# Reading a nanobody interface on Ferp_1096

The target is the UPF0248 protein Ferp_1096 from Archaeoglobales, possibly a single domain of it: MRKYSLRDLINKVIWHPELDRKKLEIRFIDRPEGVSAIRGDEIEEVGHKFVFAHVPIPYHRIVEVRYDGKVIWRKGEKVDLSRI

The starting nanobody is: EVQLVESGGGLVQPGGSLRLSCAASGVTSSNVSMGWFRQAPGKGREFVATHLAYGSLSRTNYADSVKGRFTISRDNAGNSVYLQMNSLRAEDTAVYYCLFYVFDPDDPFVGDTYWGQGTQVTVSS

Co-folded model of the target and the binder:
């Protein structure tokens, strides 16, 4: 059984010719009380522990990933690369 | 081991042109997506242009700030990527980094990113 990480999902959107990074949205806990978002064109590097944009975002703070306005992953779900 | 070397940077007046080159060694996969990022002083690394490729599929993308002025291209062997920069502006001043995303030969959804050391572009009036 092949398990894919959230890093693999994000890299698929960024580096595959069929997908557009500008349509990617990553939503994350910015502080205990808030949720912030970045778009795929704000991503500087998809690291092993962090997504680097203006600030480093650890994967455990990511709560939702959207593509073209549709949710493709929520925290607690298995990563499913067939949805994109 | 994959190594990338950028070249072609320098000092140019506003409105001028430069062509950046990036040569790769140690690439063992036929599927490689390539790109250019830049970092101005005191700022984060910013997406500039990508040439996405897998199998027979390809697509180029540009940051809005460079559309119509910059053109990404690659050689047929997939070991070099270029950035033609025209109508340069002071805000284009940055260290420019090339990047290769090398797909795993056995799994199209896995790969690794490799960065060059950077080449300085300075646009000064």

Residues are numbered sequentially along each chain, without an antibody numbering scheme. All structures and binding changes here come from computer prediction, with nothing measured at the bench.

The site includes the target's helical residues Asn11, Lys12 and Trp15, the following loop from His16 to Asp20, and Arg2 and Tyr4 near the N-terminus. All three of the binder's complementarity-determining regions (CDRs) meet at Trp15. CDR2 also follows the target's loop, while CDR3 reaches toward its N-terminus. Each design alters the parent sequence, meaning the best binder so far, and is compared with it.

## CDR3 and the target's N-terminal region

What does Y101R + F109L do to the starting binder?

Prediction: It ranks far worse, with no reliable binding pose. In the parent, Tyr101 lies against the target's Asn11 and Trp15, and Phe109 against its Tyr4, Lys12 and Leu81. Removing both rings may cost too much packing, though either substitution could be responsible.

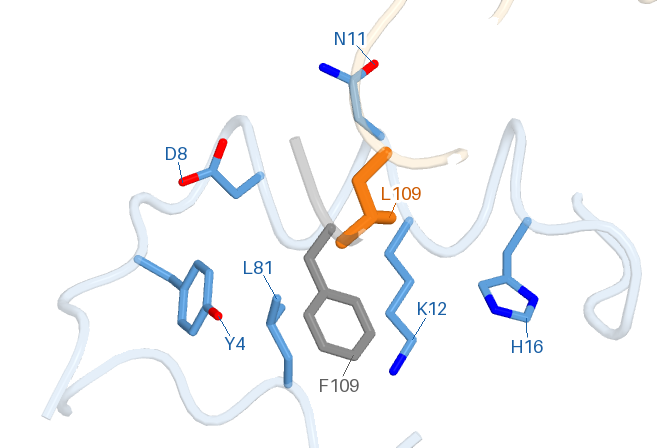
F109L near the target's Tyr4, Lys12 and Leu81, with the old side chain gray, the new one orange and target residues blue. These views use one predicted model apiece and draw its polar contacts as dashes; the text goes by what most predictions agree on, which may be fewer bonds.

How does A53S + V110I compare?

Prediction: The ranking is about the same. Ile110 keeps valine's contact with the target's Tyr4 and extends to Asp8, with no evident benefit. In CDR2, Ser53 only grazes the target's Pro17, as alanine does.

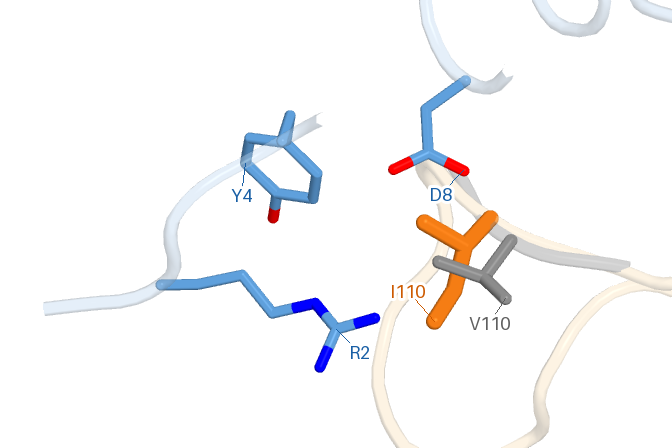
V110I beside the target's Arg2, Tyr4 and Asp8.

What happens with F103L + V110G?

Prediction: The modelled interaction gets weaker. Phe103 rests on the target's Trp15 and His16, and Val110 on its Tyr4, but neither replacement holds a steady contact. The binder's Ser33 also loses its hydrogen bond to the Trp15 backbone. Glycine may both remove packing and loosen CDR3.

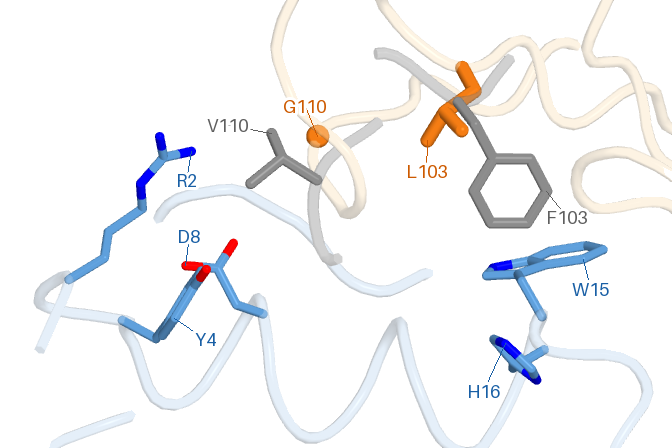
V110G and F103L with the target's Arg2, Tyr4, Asp8, Trp15 and His16.

Where does Y54H + F109D land?

Prediction: It ranks better and becomes the parent sequence. Asp109 gives up phenylalanine's contact with the target's Tyr4, but still touches Lys12 and Leu81 and forms a salt bridge with Lys12. In CDR2, His54 keeps tyrosine's contact with the target's Pro17 and adds His16. The new charge pair is a plausible contributor, but the two substitutions share the result.

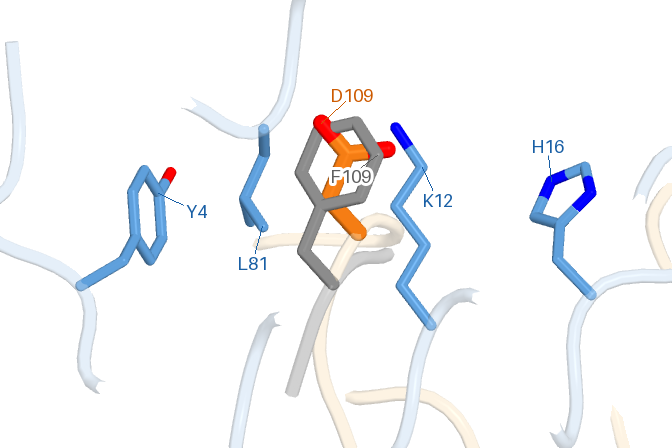
F109D among the target's Tyr4, Lys12, His16 and Leu81.

## Around the target's Trp15 and Pro17

What is the effect of M34S + L99V?

Prediction: Predicted affinity increases, and both substitutions are carried forward. In CDR3, Val99 packs against the target's Trp15, as leucine does. In CDR1, Ser34 brushes that tryptophan, where methionine has no stable target contact. Smaller side chains may let the binder settle differently around the ring, but the contacts offer no clear explanation.

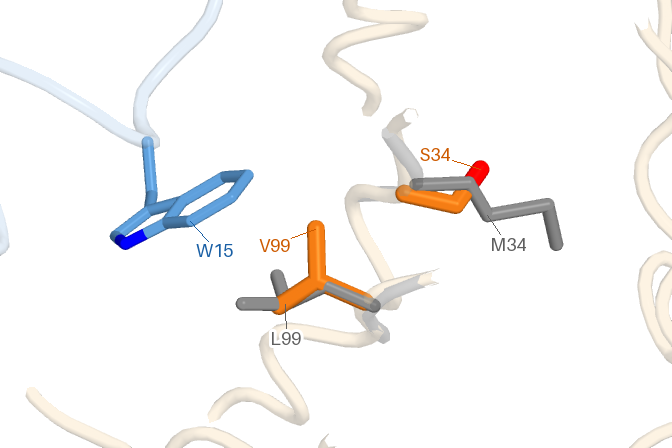
L99V and M34S near the target's Trp15.

Does A53K + R59Y shift the ranking?

Prediction: It hardly moves. The binder's Arg59 hydrogen-bonds to the backbone of the target's Pro17 and Leu19 and leans on Asp20, whereas Tyr59 only packs against Pro17. Stacking a ring on proline may offset the lost bonds. Lys53, like alanine, stays at the fringe of Pro17.

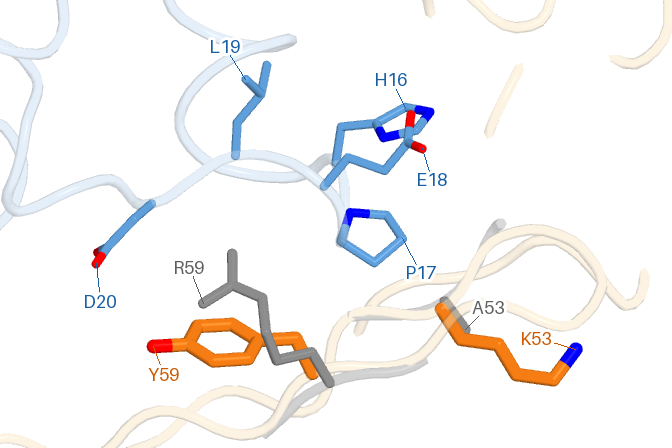
R59Y and A53K along the target's loop from His16 to Asp20.

What about A53S + S58G?

Prediction: The modelled interaction is essentially unchanged. Both CDR2 positions just skim the target's Pro17 before and after, so there is probably little to gain or lose by these small changes.

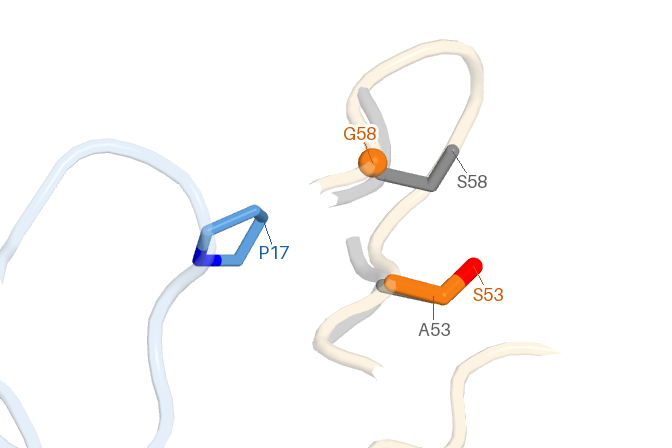
A53S and S58G next to the target's Pro17.

How does A53S + F103L fare?

Prediction: It ranks about level with the parent sequence. Ser53 remains peripheral, and Leu103 again loses phenylalanine's hold on the target's Trp15 and His16. The binder's Asp109 also trades its salt bridge for contact with the target's Tyr4, so that bridge seems dispensable here. The result points to V110G as the likelier problem in F103L + V110G, although the parent differs.

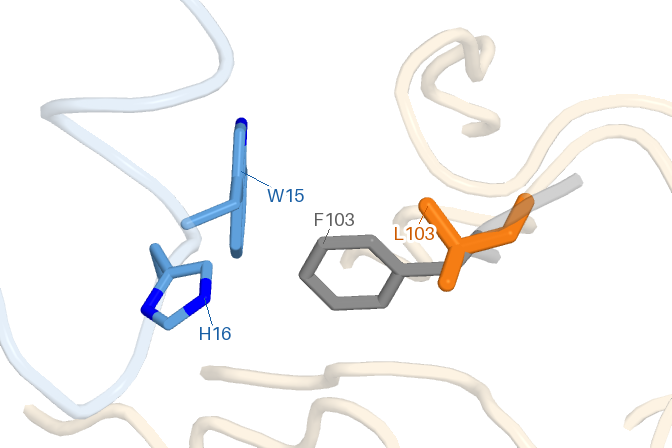
F103L beside the target's Trp15 and His16.

What follows from T50V + D112Y?

Prediction: The predicted effect is positive, making this the new parent sequence. In CDR2, valine replaces threonine's hydroxyl with a methyl group and still touches the target's Trp15, plausibly a better match for a largely nonpolar ring. In CDR3, Tyr112 makes no lasting target contact, giving up aspartate's salt bridge with the target's Arg7. The binder's Asn61 gains a hydrogen bond to the target's Asp20. Neither substitution can be credited alone.

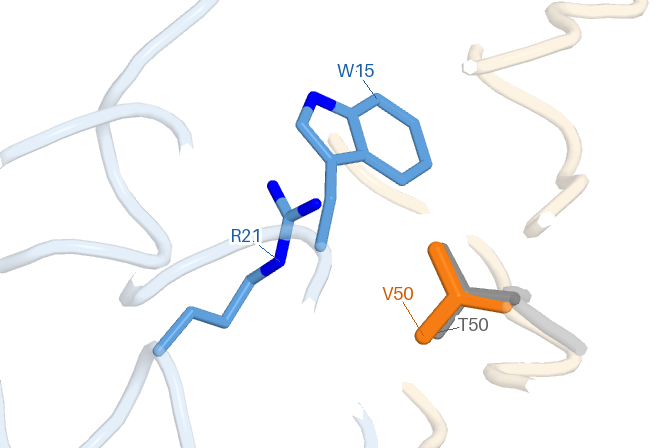
T50V with the target's Trp15 and Arg21.

## CDR2 along the target's loop

Where does A53P + H54Y rank?

Prediction: It ranks worse. Pro53 stays marginal, while the restored Tyr54 touches the target's Glu18 as well as Pro17. However, the binder's Leu57 loses both of those residues, and its Leu52 loses the target's His16. Proline may distort CDR2, or tyrosine may displace its neighbors.

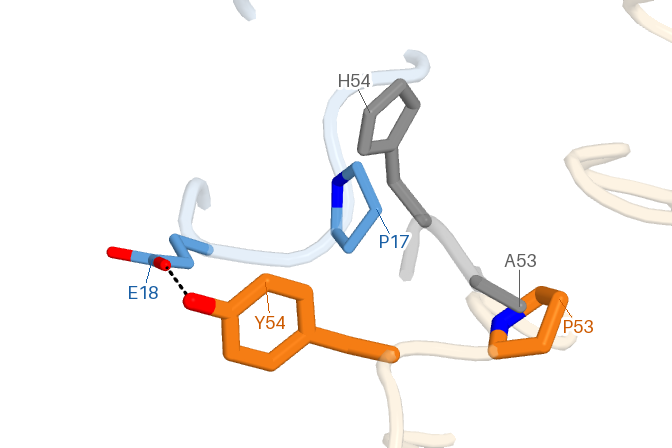
H54Y and A53P near the target's Pro17 and Glu18, with the old binder laid onto the new pose.

What does L52F + L57M change?

Prediction: Predicted affinity decreases sharply. The binder's Leu52 fits against the target's Trp15, His16 and Pro17, but phenylalanine misses His16. Met57 retains leucine's contacts with the target's Pro17 and Glu18. A rigid ring may fit poorly at 52, though methionine's flexibility could also carry a cost.

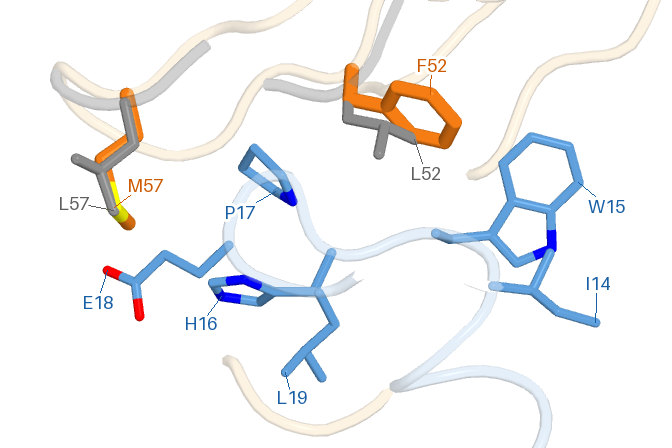
L52F and L57M against the target's Ile14 through Leu19.

How does L52I + D109E turn out?

Prediction: The modelled interaction gets much weaker. Ile52 still touches the target's Trp15, His16 and Pro17, and Glu109 keeps the Leu81 contact and Lys12 salt bridge. Elsewhere, the binder's Ser33 and Asn61 lose their hydrogen bonds to the target. Earlier branching at 52 or extra length at 109 may nudge the binder out of position, even though the chemistry is conserved.

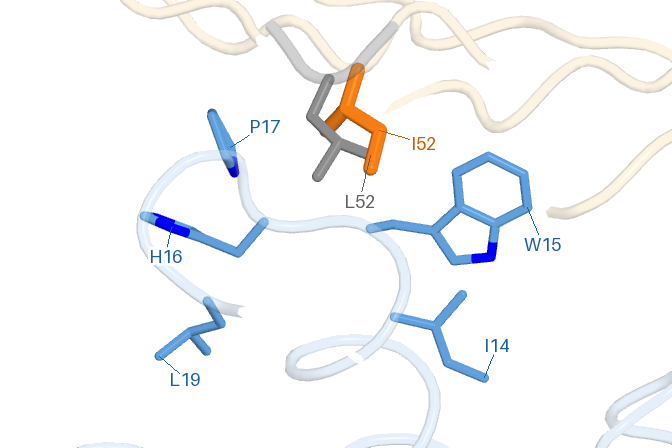
L52I with the target's Ile14, Trp15, His16, Pro17 and Leu19.

What comes of V50I + F103Q?

Prediction: The predicted effect is negative. Ile50 touches the target's Trp15 as valine does, while Gln103 drops phenylalanine's contact with His16. The binder's Ser33 loses its bond to the Trp15 backbone. Since leucine can lose the contact at 103 without a penalty, crowding at 50 is a reasonable suspect, though glutamine's polarity may matter too.

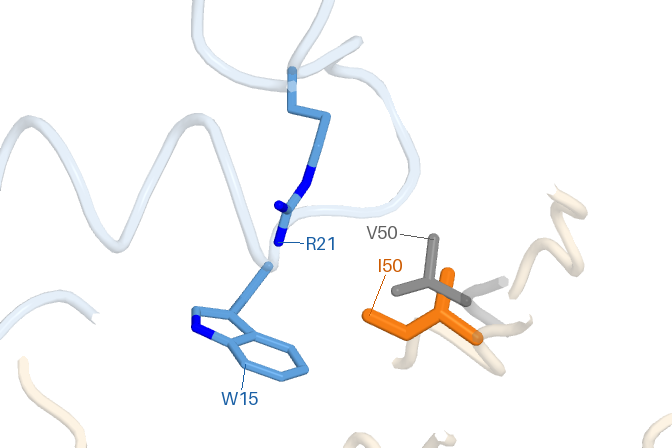
V50I beside the target's Trp15 and Arg21.

## Polar contacts across the three CDRs

What happens with S33F + D109W?

Prediction: It ranks far worse, and no dependable pose emerges. In the parent, Ser33 hydrogen-bonds to the target's Trp15 backbone and Asp109 pairs with its Lys12. Phenylalanine cannot make that hydrogen bond, and tryptophan has no charge. The starting binder accommodates a ring at 109, so bulk at 33 may be the greater obstacle.

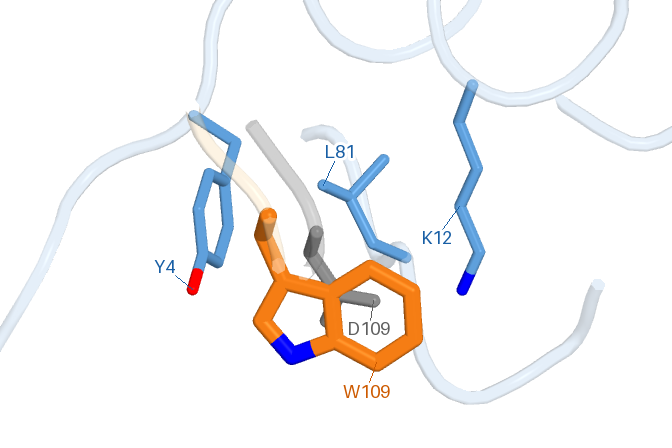
D109W near the target's Tyr4, Lys12 and Leu81, with the variant laid onto the earlier design's pose.

How does R59I + D107V compare?

Prediction: Predicted affinity decreases. Ile59 packs on the target's Pro17 in place of arginine's backbone hydrogen bonds. Val107 touches the target's Arg2 and Tyr4, but lacks aspartate's salt bridge to the former and hydrogen bond to the latter. Because Tyr59 is tolerated without arginine's bonds, losing Asp107 may matter more, although isoleucine could simply be a poorer replacement than tyrosine.

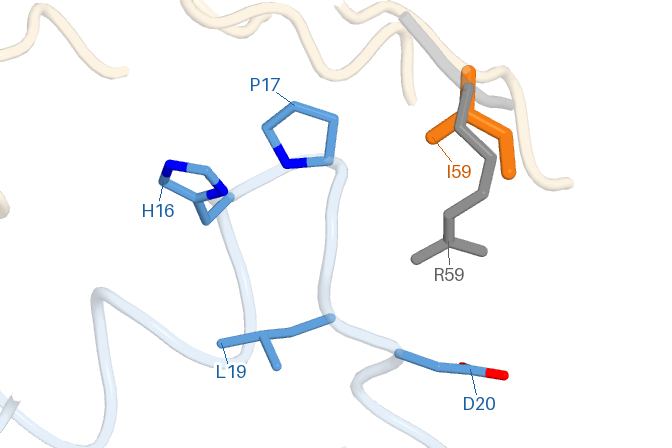
R59I alongside the target's His16, Pro17, Leu19 and Asp20.

What is the result of S33Q + Y101M?

Prediction: The design ranks much worse. Gln33 touches the target's Trp15 and Pro17 but lacks serine's backbone hydrogen bond. Met101 reaches the target's Asn11 and Trp15, as tyrosine does, without offering a flat ring. The binder's Leu52, Leu57 and Arg59 all lose contacts with the target's loop, suggesting that the disturbance spreads to CDR2.

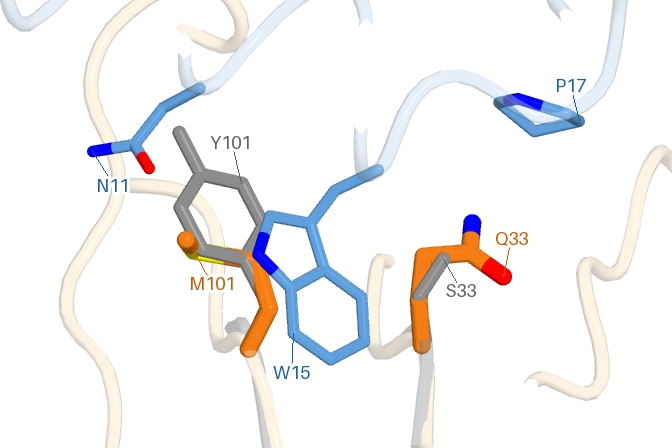
Y101M and S33Q with the target's Asn11, Trp15 and Pro17.

What does Y101L + D107G do?

Prediction: The predicted effect is strongly negative, and the binder cannot be placed with confidence. Leucine removes the ring that meets the target's Asn11 and Trp15, and glycine removes the carboxylate that engages its Arg2 and Tyr4. CDR3 may be losing two supports at once.

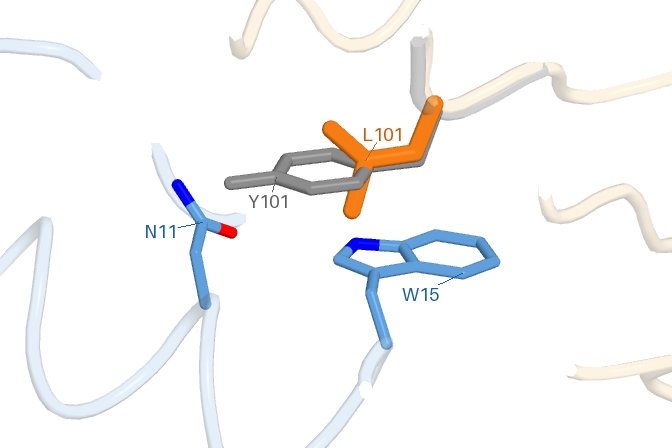
Y101L near the target's Asn11 and Trp15, with the variant laid onto the earlier design's pose.

## The whole interface

The best design combines M34S + T50V + Y54H + L99V + F109D + D112Y. It ranks far better than the starting binder and has a confidently predicted interface.

Its sequence is: EVQLVESGGGLVQPGGSLRLSCAASGVTSSNVSSGWFRQAPGKGREFVAVHLAHGSLSRTNYADSVKGRFTISRDNAGNSVYLQMNSLRAEDTAVYYCVFYVFDPDDPDVGYTYWGQGTQVTVSS

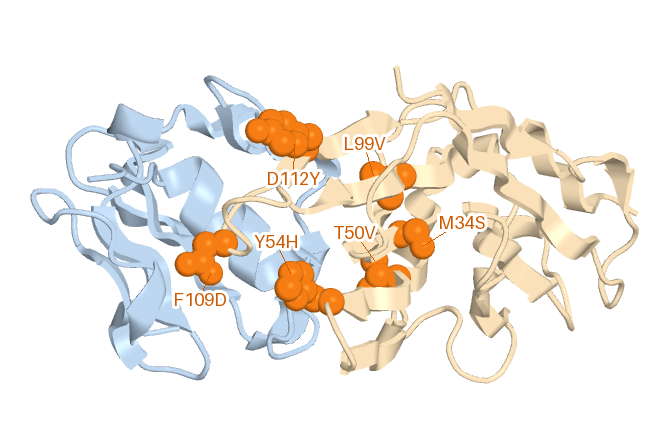
The final complex, with the target pale blue, the binder pale orange and side chains that differ from the start as orange spheres.

The predictions favor a close fit around the target's Trp15: a small hydrogen-bonding serine at binder position 33, compact valines at 50 and 99, leucine at 52 and an aromatic tyrosine at 101. Along the target's loop, they favor His54 and Leu57 against Pro17, with arginine or tyrosine at 59. Toward the N-terminus, the preferred binder places Asp107 against the target's Arg2 and Tyr4, Asp109 beside Lys12, and a branched hydrophobic residue at 110 on Tyr4.

Binder position 53 accepts serine or lysine, 58 accepts glycine, and 103 can take leucine. Since the substitutions come in pairs, individual preferences remain inferences. On that evidence, the predictions argue against enlarging Ser33, reshaping Leu52, replacing Tyr101, removing the charge of Asp107, or putting proline at 53 or glycine at 110.